The target is recombinase RecA from Thalassospira, possibly a single domain of it: MKNYIQAGSSLLFVNATGATIASGSPVVVGSQIGVAAVDIADGESGTVQMCDVFSLPKSAGSAIVQGDAVIFDVAASAFVPSSEAPAEGDIVGACTAWEAAESAATSVVVKINTGVGTVTPA

The starting binder is an antibody Fv: VH: QVQLVQSGAEVKKPGASVKVSCKASGYTFTRYYMNWVRQAPGQGLEWMGDIDLKDGDTQYDKKFQGRVTMTRDTSISTAYMELSRLRSDDTAVYYCARSRPLYPGTPYFSVWGQGTTVTVSS VL: DIQMTQSPSFLSASVGDRVTITCRASQGISLGLAWYQQKPEKAPKRLIYAASTLDSGVPSRFSGSGSGTEFTLTISSLQPEDFATYYCQQGFSTPWTFGQGTKLEIK

Computed backbone of the complex, before any changes:
Amino acid sequence: MKNYIQAGSSLLFVNATGATIASGSPVVVGSQIGVAAVDIADGESGTVQMCDVFSLPKSAGSAIVQGDAVIFDVAASAFVPSSEAPAEGDIVGACTAWEAAESAATSVVVKINTGVGTVTPA
Amino acid sequence: QVQLVQSGAEVKKPGASVKVSCKASGYTFTRYYMNWVRQAPGQGLEWMGDIDLKDGDTQYDKKFQGRVTMTRDTSISTAYMELSRLRSDDTAVYYCARSRPLYPGTPYFSVWGQGTTVTVSS
Amino acid sequence: DIQMTQSPSFLSASVGDRVTITCRASQGISLGLAWYQQKPEKAPKRLIYAASTLDSGVPSRFSGSGSGTEFTLTISSLQPEDFATYYCQQGFSTPWTFGQGTKLEIK
């Protein structure tokens, strides 16, 4: 195949955010959610995982059911259930809850990029 | 439709106080910050401070620290800015503007109120 | 405090012209810059955020570029309704500061 480039499980991300991205944290990549494989200093490149299942931050206050098309709250850097009204910048439709999480939980097990995400407009 | 509607024009004497209101509609009020920005006649824009509409936490520009108080009433989706010990150089248009820390937490002012003219004269 | 300096302060151009406005930060702000348009006696309107992301409903003739300390707003084909004052704003650290403005007049 002349057009094959690589397996699509990770990408090289150039960090231009102004802050260090900590290993294991969620990273917005366009309308998708990655997980930093290493600490990525501002101005540096680093590997970001683009598939598979991770334990990631969740906002407390609402339960998430298994299979929910969770919303990434960009301001909190955490997931909320799909029943929440998205706010400006939130990523909708990119990720799926792999396990349920109780209302008080501060993490949720998520399969990332199971859908084509959209960035919520202002 | 997303909208911020401010209270009407005010004329005040030096030494008085003014309280400007900003009523939000068309979105989830508590997921945003409210900022107050003023513009003296013929001048540029000057940020005064903000309030986290969820918890009421404020931060003020040091220029206004001690004279400004920002509050909100979440039951009526309304933010308030009160400026005390008014001087003639406080004559300006006062805007409310919502923001949300986007990745990497950088706030931008997405929606603005129509402005409230405050005139301070003897 | 981060000082934002715009150039030029005043610009006169013809319909159809390409216009460029520059904003310089006193220290690195990464992509933490927005551009606003303000017409006389109106509130500012956000055009661009994160240096280059065009806001919903803003005409494609507007574009932004830059990172770090130097940023540009470009209008590729100036229209009569683009008469306004343009401001840049940094959102990297408090206090959030604005450039002094660029007044654009159409010849």

The site combines the target's acidic D73, E88 and D90 with small loop residues, including A16, T17, G18, A75 and A87. Binder residues carry the prefix H: (heavy) or L: (light), target residues have none, and numbering runs sequentially along each chain. Initially, H:R31 and H:R100 both form salt bridges with D73 and D90, L:R46 pairs with E88, and CDR-H3 and the light-chain loops cover A16 to G18. All structures and changes in binding are predictions, not measurements. Each trial modifies the baseline, the best design so far.

## Trial 1. L:L31F/L:D55F

Phenylalanine replaces both L:L31, which rests against A16, and L:D55, which grazes A122. Predicted binding is weaker. L:F55, L:Y49 and H:Y108 now meet A122, and H:R31 gains a salt bridge to E84. However, position L:31 leaves A16, and E88 loses both H:L102 and its salt bridge with L:R46, losses that may outweigh the gains.

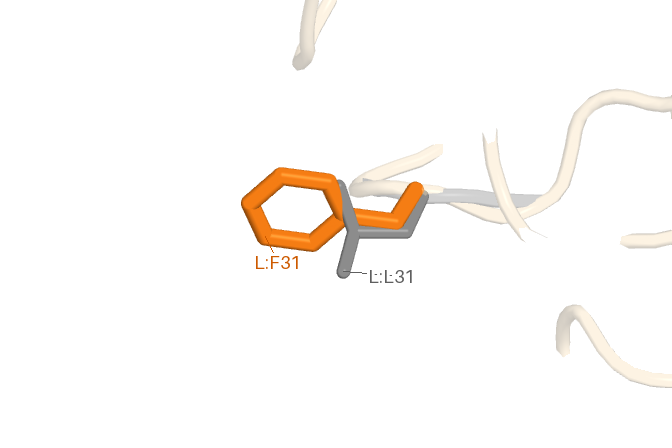
L:L31F, with the old binder laid onto the new pose, the old side chain gray and the new orange; target residues, blue elsewhere, are too distant to draw. Each close-up shows one of several predicted models, with close polar atoms joined by dashes; some don't hold up in repeat predictions, and the text doesn't count them.

## Trial 2. H:T106F

H:T106 in CDR-H3 has no persistent contact with the target. Phenylalanine here is predicted to improve binding and enters the baseline. Its ring brushes T17, perhaps covering a little surface that threonine cannot reach.

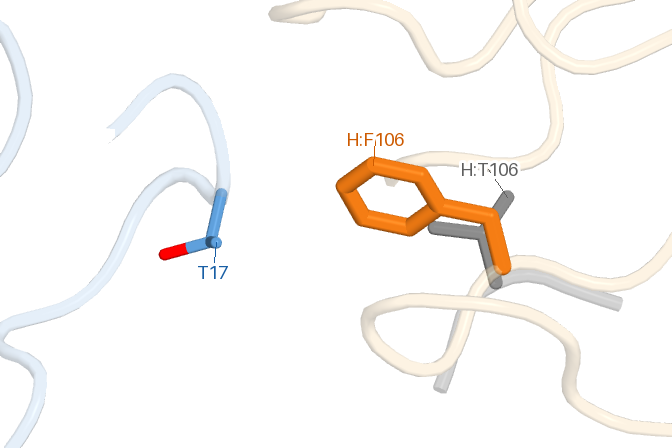
H:T106F beside target T17.

## Trial 3. H:T28D/H:R31N

In CDR-H1, H:T28 skims A85, while H:R31 pairs with D73 and D90, hydrogen-bonds to the A85 backbone and lies against A87. The double edit ranks worse. H:N31 retains only the A87 contact, and H:D28 has no lasting partner. Lost salt bridges are a plausible cause, although adding negative charge near an acidic site could also contribute.

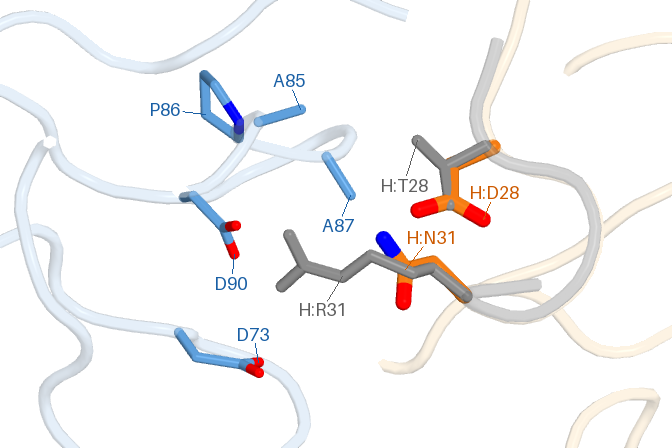
H:T28D/H:R31N with target D73, A85, P86, A87 and D90.

## Trial 4. H:R98K/H:S110A

At the base of CDR-H3, H:R98 lightly contacts E88 and A122, and H:S110 hydrogen-bonds to E88. Computed binding goes down. Lysine grazes only A122, while alanine stays near both residues without a hydroxyl to offer E88. The missing hydrogen bond may matter, but its effect is not isolated.

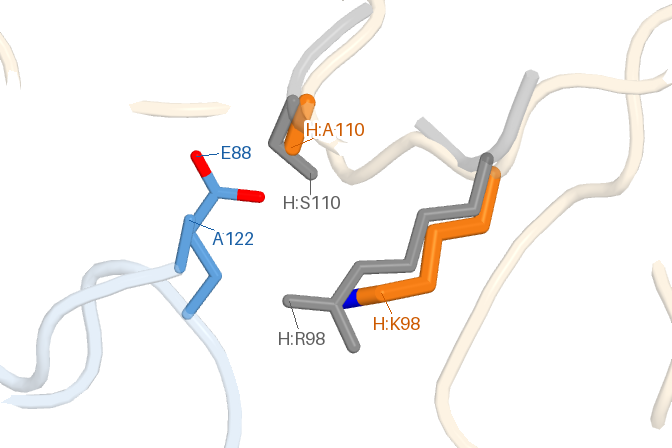
H:R98K/H:S110A with target E88 and A122.

## Trial 5. H:R31S/L:S30P

These edits replace H:R31, a partner of D73 and D90, and L:S30, which hydrogen-bonds to the A16 backbone. Together they are computed to be unfavorable. Only faint contacts remain, H:S31 with A87 and L:P30 with A16. Serine has no charge and proline no hydrogen-bond donor, so either could be responsible.

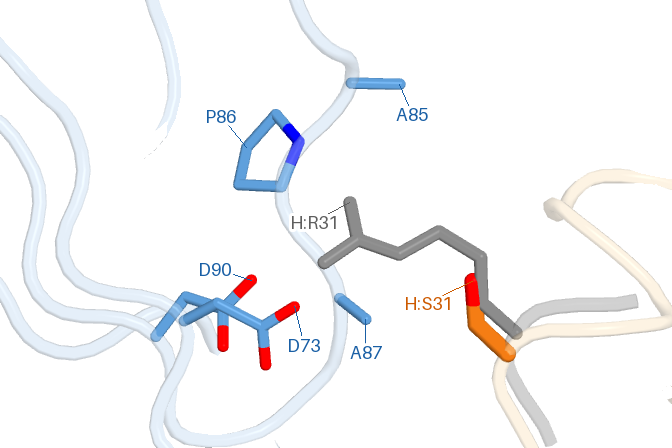
H:R31S with target D73, A85, P86, A87 and D90.

## Trial 6. H:F106L

Leucine replaces the ring of H:F106, which just reaches T17. The variant ranks worse, so phenylalanine stays. Leucine touches T17 lightly too, and the contacts leave the difference unexplained; hydrophobicity alone seems insufficient.

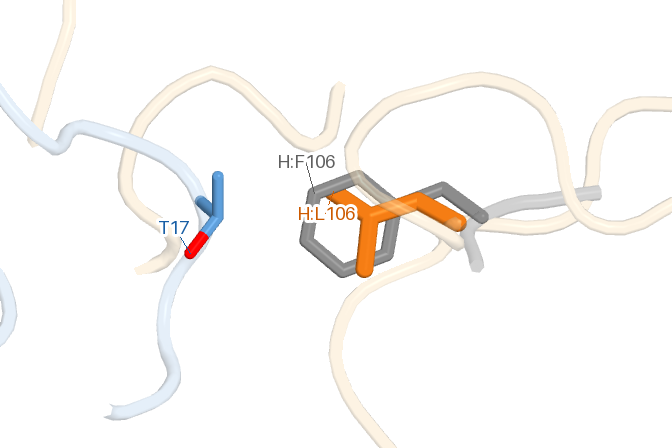
H:F106L beside target T17.

## Trial 7. H:R100L

H:R100 in CDR-H3 forms salt bridges with D73 and D90, lies against A75 and A87, and hydrogen-bonds to the E88 backbone. Leucine is predicted to impair binding severely. No reliable arrangement of the complex emerges, probably because a short nonpolar side chain supplies neither the charge nor the hydrogen bond.

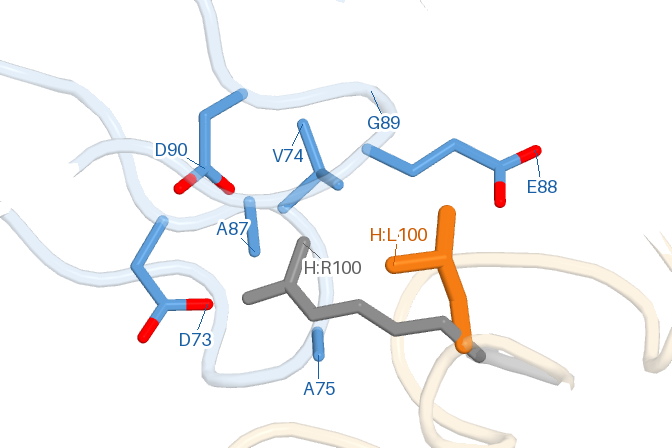
H:R100L laid onto the earlier design's pose, with target residues including D73, A75, E88 and D90.

## Trial 8. H:R98Y/L:L31F

Aromatic rings replace H:R98, marginally in contact with E88 and A122, and L:L31, which only skims A16 in this baseline. Predicted binding is weaker. L:F31 settles against A16 and H:Y103 gains F13, but H:Y98 holds no contact. The added packing may fail to offset the loss of arginine.

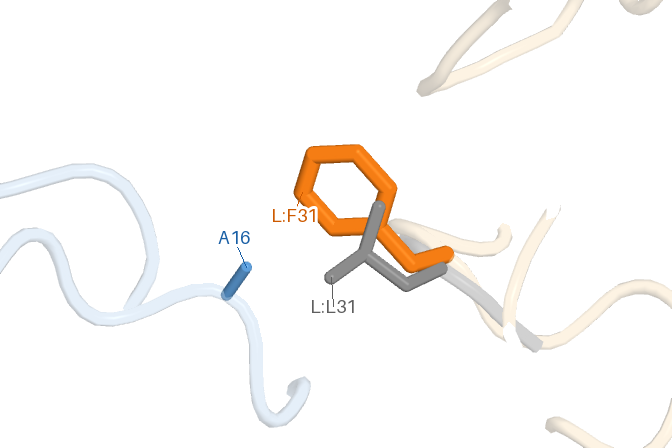
L:L31F beside target A16.

## Trial 9. H:R98K

Lysine now replaces H:R98, at the fringe of E88 and A122, with no accompanying edit. The change is computed to be unfavorable. Lysine keeps the charge and a slight contact with E88, suggesting that arginine's reach or guanidinium shape matters. This edit could also account for the outcome of trial 4.

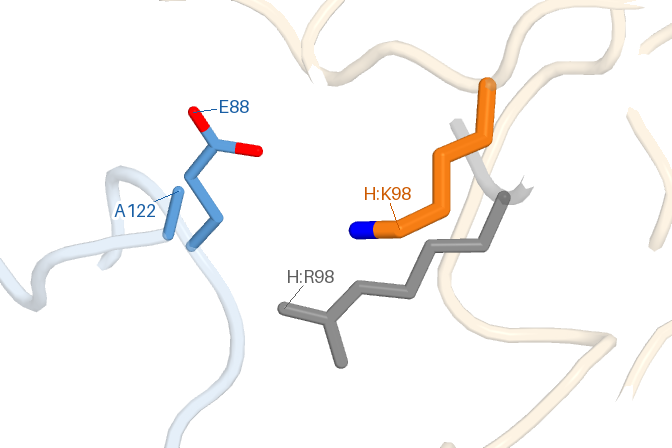
H:R98K with target E88 and A122.

## Trial 10. H:Y32M/H:P104Q

H:Y32 lies against A87 and E88 and hydrogen-bonds to the E88 backbone, while H:P104 rests on T17. Computed binding drops sharply. The variant cannot be placed reliably, so its contacts are unknown. Losing tyrosine's ring and hydroxyl, loosening CDR-H3 by removing a proline, or both could explain this.

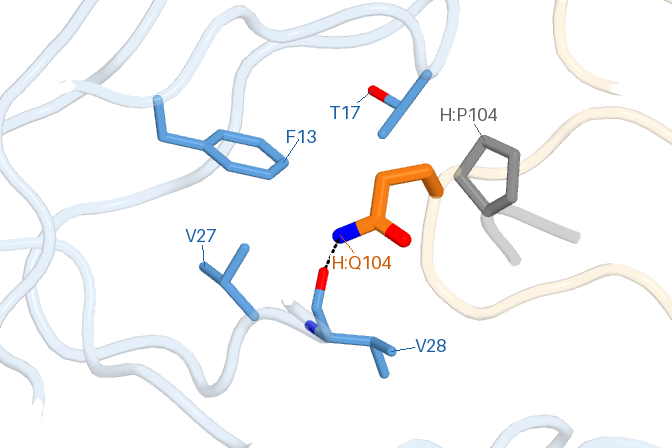
H:P104Q with target F13, T17, V27 and V28.

## Trial 11. H:R100Y/H:L102R

This pair removes the arginine bridging D73 and D90 from H:100 and introduces one at H:102, where leucine leans on E88. The design ranks far worse and yields no trustworthy complex. An arginine two positions along apparently cannot stand in for the original, at least alongside tyrosine at H:100.

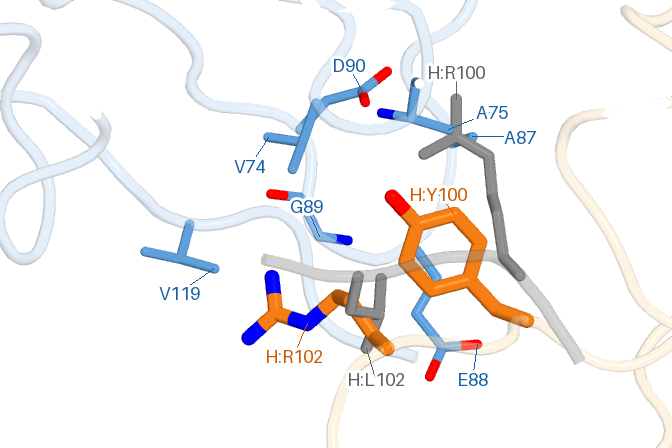
H:R100Y/H:L102R with target residues including A75, A87, E88 and D90.

## Trial 12. H:Y103A

H:Y103 in CDR-H3 contacts T17 and V28 in the baseline. Trimming it to alanine is predicted to impair binding. The V28 contact survives but T17 is lost, suggesting that a large side chain is needed to span them.

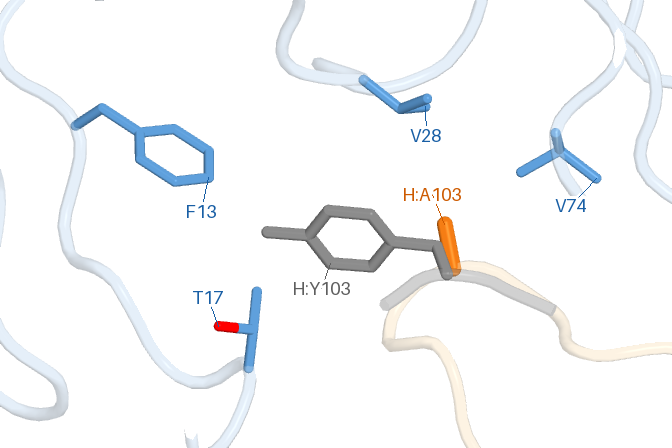
H:Y103A with target F13, T17, V28 and V74.

## Trial 13. H:R100N/L:S30Q

Neutral amides replace H:R100, paired with D73 and D90, and L:S30, bonded to the A16 backbone. Predicted binding is much weaker, with no dependable placement on the target. The part played by L:S30Q is unresolved, but the result resembles the other H:R100 replacements and suggests that polarity cannot substitute for arginine's charge and length.

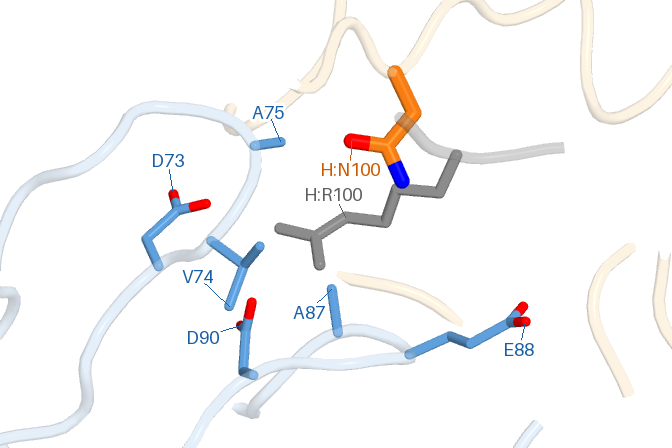
H:R100N with target residues including D73, A75, E88 and D90.

## Trial 14. H:Y103W/L:D55A

Tryptophan replaces H:Y103, which sits against T17 and V28, and alanine replaces L:D55, currently without a stable target partner. Computed binding goes up, and both edits join the baseline. H:W103 lies against V27 and V28, while L:A55 remains out of contact. The broader indole plausibly suits this nonpolar strand, though removing a negative charge may also help against an acidic site.

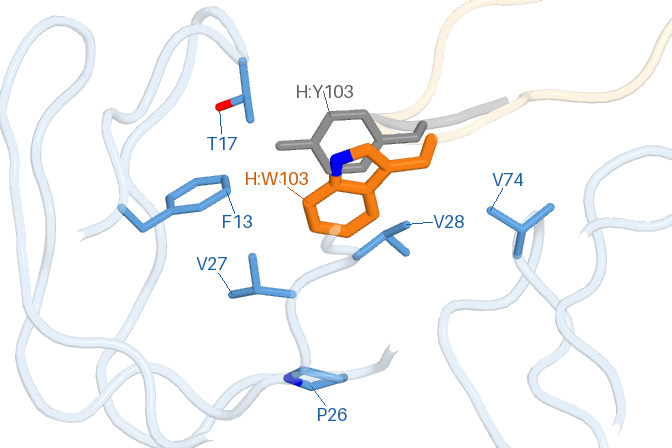
H:Y103W with target F13, T17, P26, V27, V28 and V74.

## Trial 15. H:W103F

The indole covering V27 and V28 gives way to a phenyl ring. This is computed to be strongly unfavorable, and tryptophan is retained. H:F103 merely grazes V28. Elsewhere, H:R100 trades packing against A75 for E88, and H:R98 gains a salt bridge to E88. The smaller ring probably leaves the hydrophobic patch underfilled, at a cost the new salt bridge does not recover.

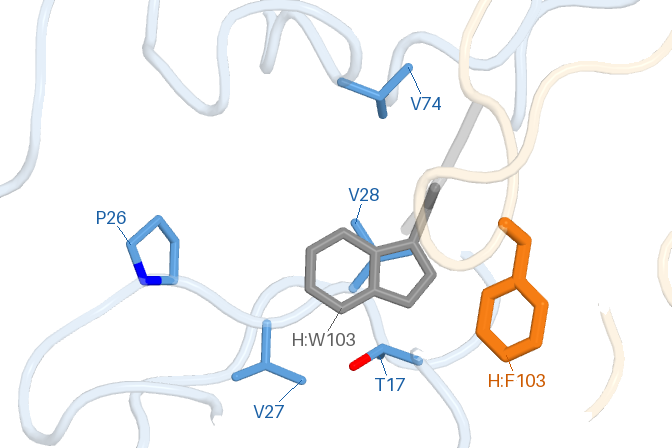
H:W103F with target T17, P26, V27, V28 and V74.

## Trial 16. H:P107H/L:L31Y

Neither H:P107 in CDR-H3 nor L:L31 in CDR-L1 consistently touches the target in this baseline. The pair is predicted to improve binding and is kept. L:Y31 rests against A16, whereas H:H107 has no regular partner. The added packing is a possible cause, but an effect of histidine on loop shape cannot be excluded.

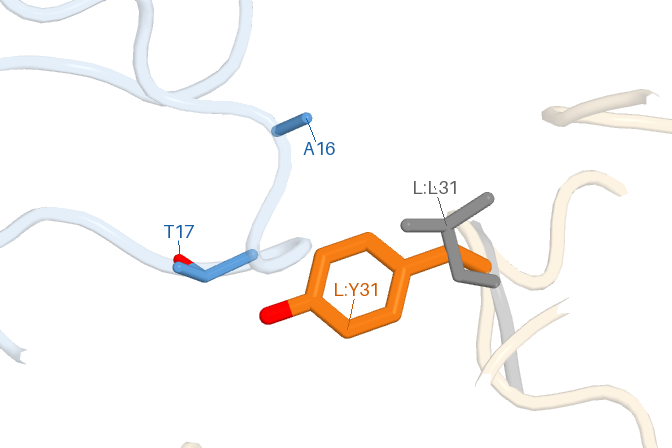
L:L31Y with target A16 and T17.

## The resulting interface

The best design carries H:Y103W/H:T106F/H:P107H/L:L31Y/L:D55A and ranks far better than the start, with a confidently predicted interface: VH: QVQLVQSGAEVKKPGASVKVSCKASGYTFTRYYMNWVRQAPGQGLEWMGDIDLKDGDTQYDKKFQGRVTMTRDTSISTAYMELSRLRSDDTAVYYCARSRPLWPGFHYFSVWGQGTTVTVSS VL: DIQMTQSPSFLSASVGDRVTITCRASQGISYGLAWYQQKPEKAPKRLIYAASTLASGVPSRFSGSGSGTEFTLTISSLQPEDFATYYCQQGFSTPWTFGQGTKLEIK

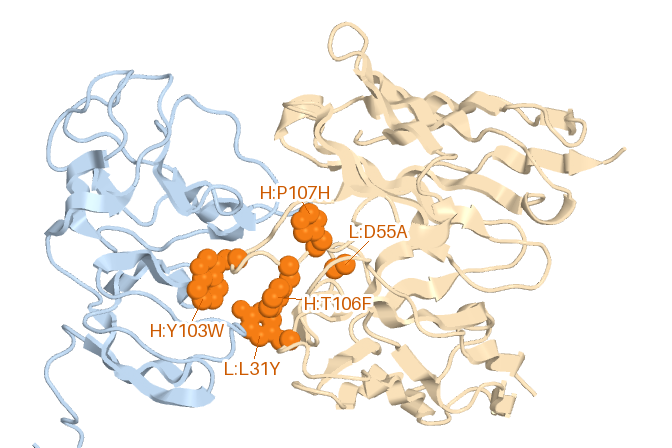
The final complex, with the target pale blue, the binder pale orange and side chains that differ from the start as orange spheres.

The predictions favor a binder that meets D73 and D90 with arginines at H:100 and H:31. The evidence is strongest for H:R100, since H:R31 changes only alongside other edits. Around E88, they favor arginine over lysine at H:98, and the best design preserves the hydrogen bonds of H:Y32 and H:S110, the packing of H:L102 and the salt bridge of L:R46.

On the less polar surface, the predictions favor large aromatics. Tryptophan at H:103 contacts F13, T17, V27, V28 and V74 in the final complex, and phenylalanine at H:106 joins H:P104 on T17. At A16, L:Y31 supplies packing and L:S30 a backbone hydrogen bond, although L:L31Y, H:P107H and L:D55A are supported only as parts of double edits. The changes to avoid, on these predictions, are replacing or relocating the arginines, shrinking H:103 or H:106, and giving up H:Y32 and H:P104 together.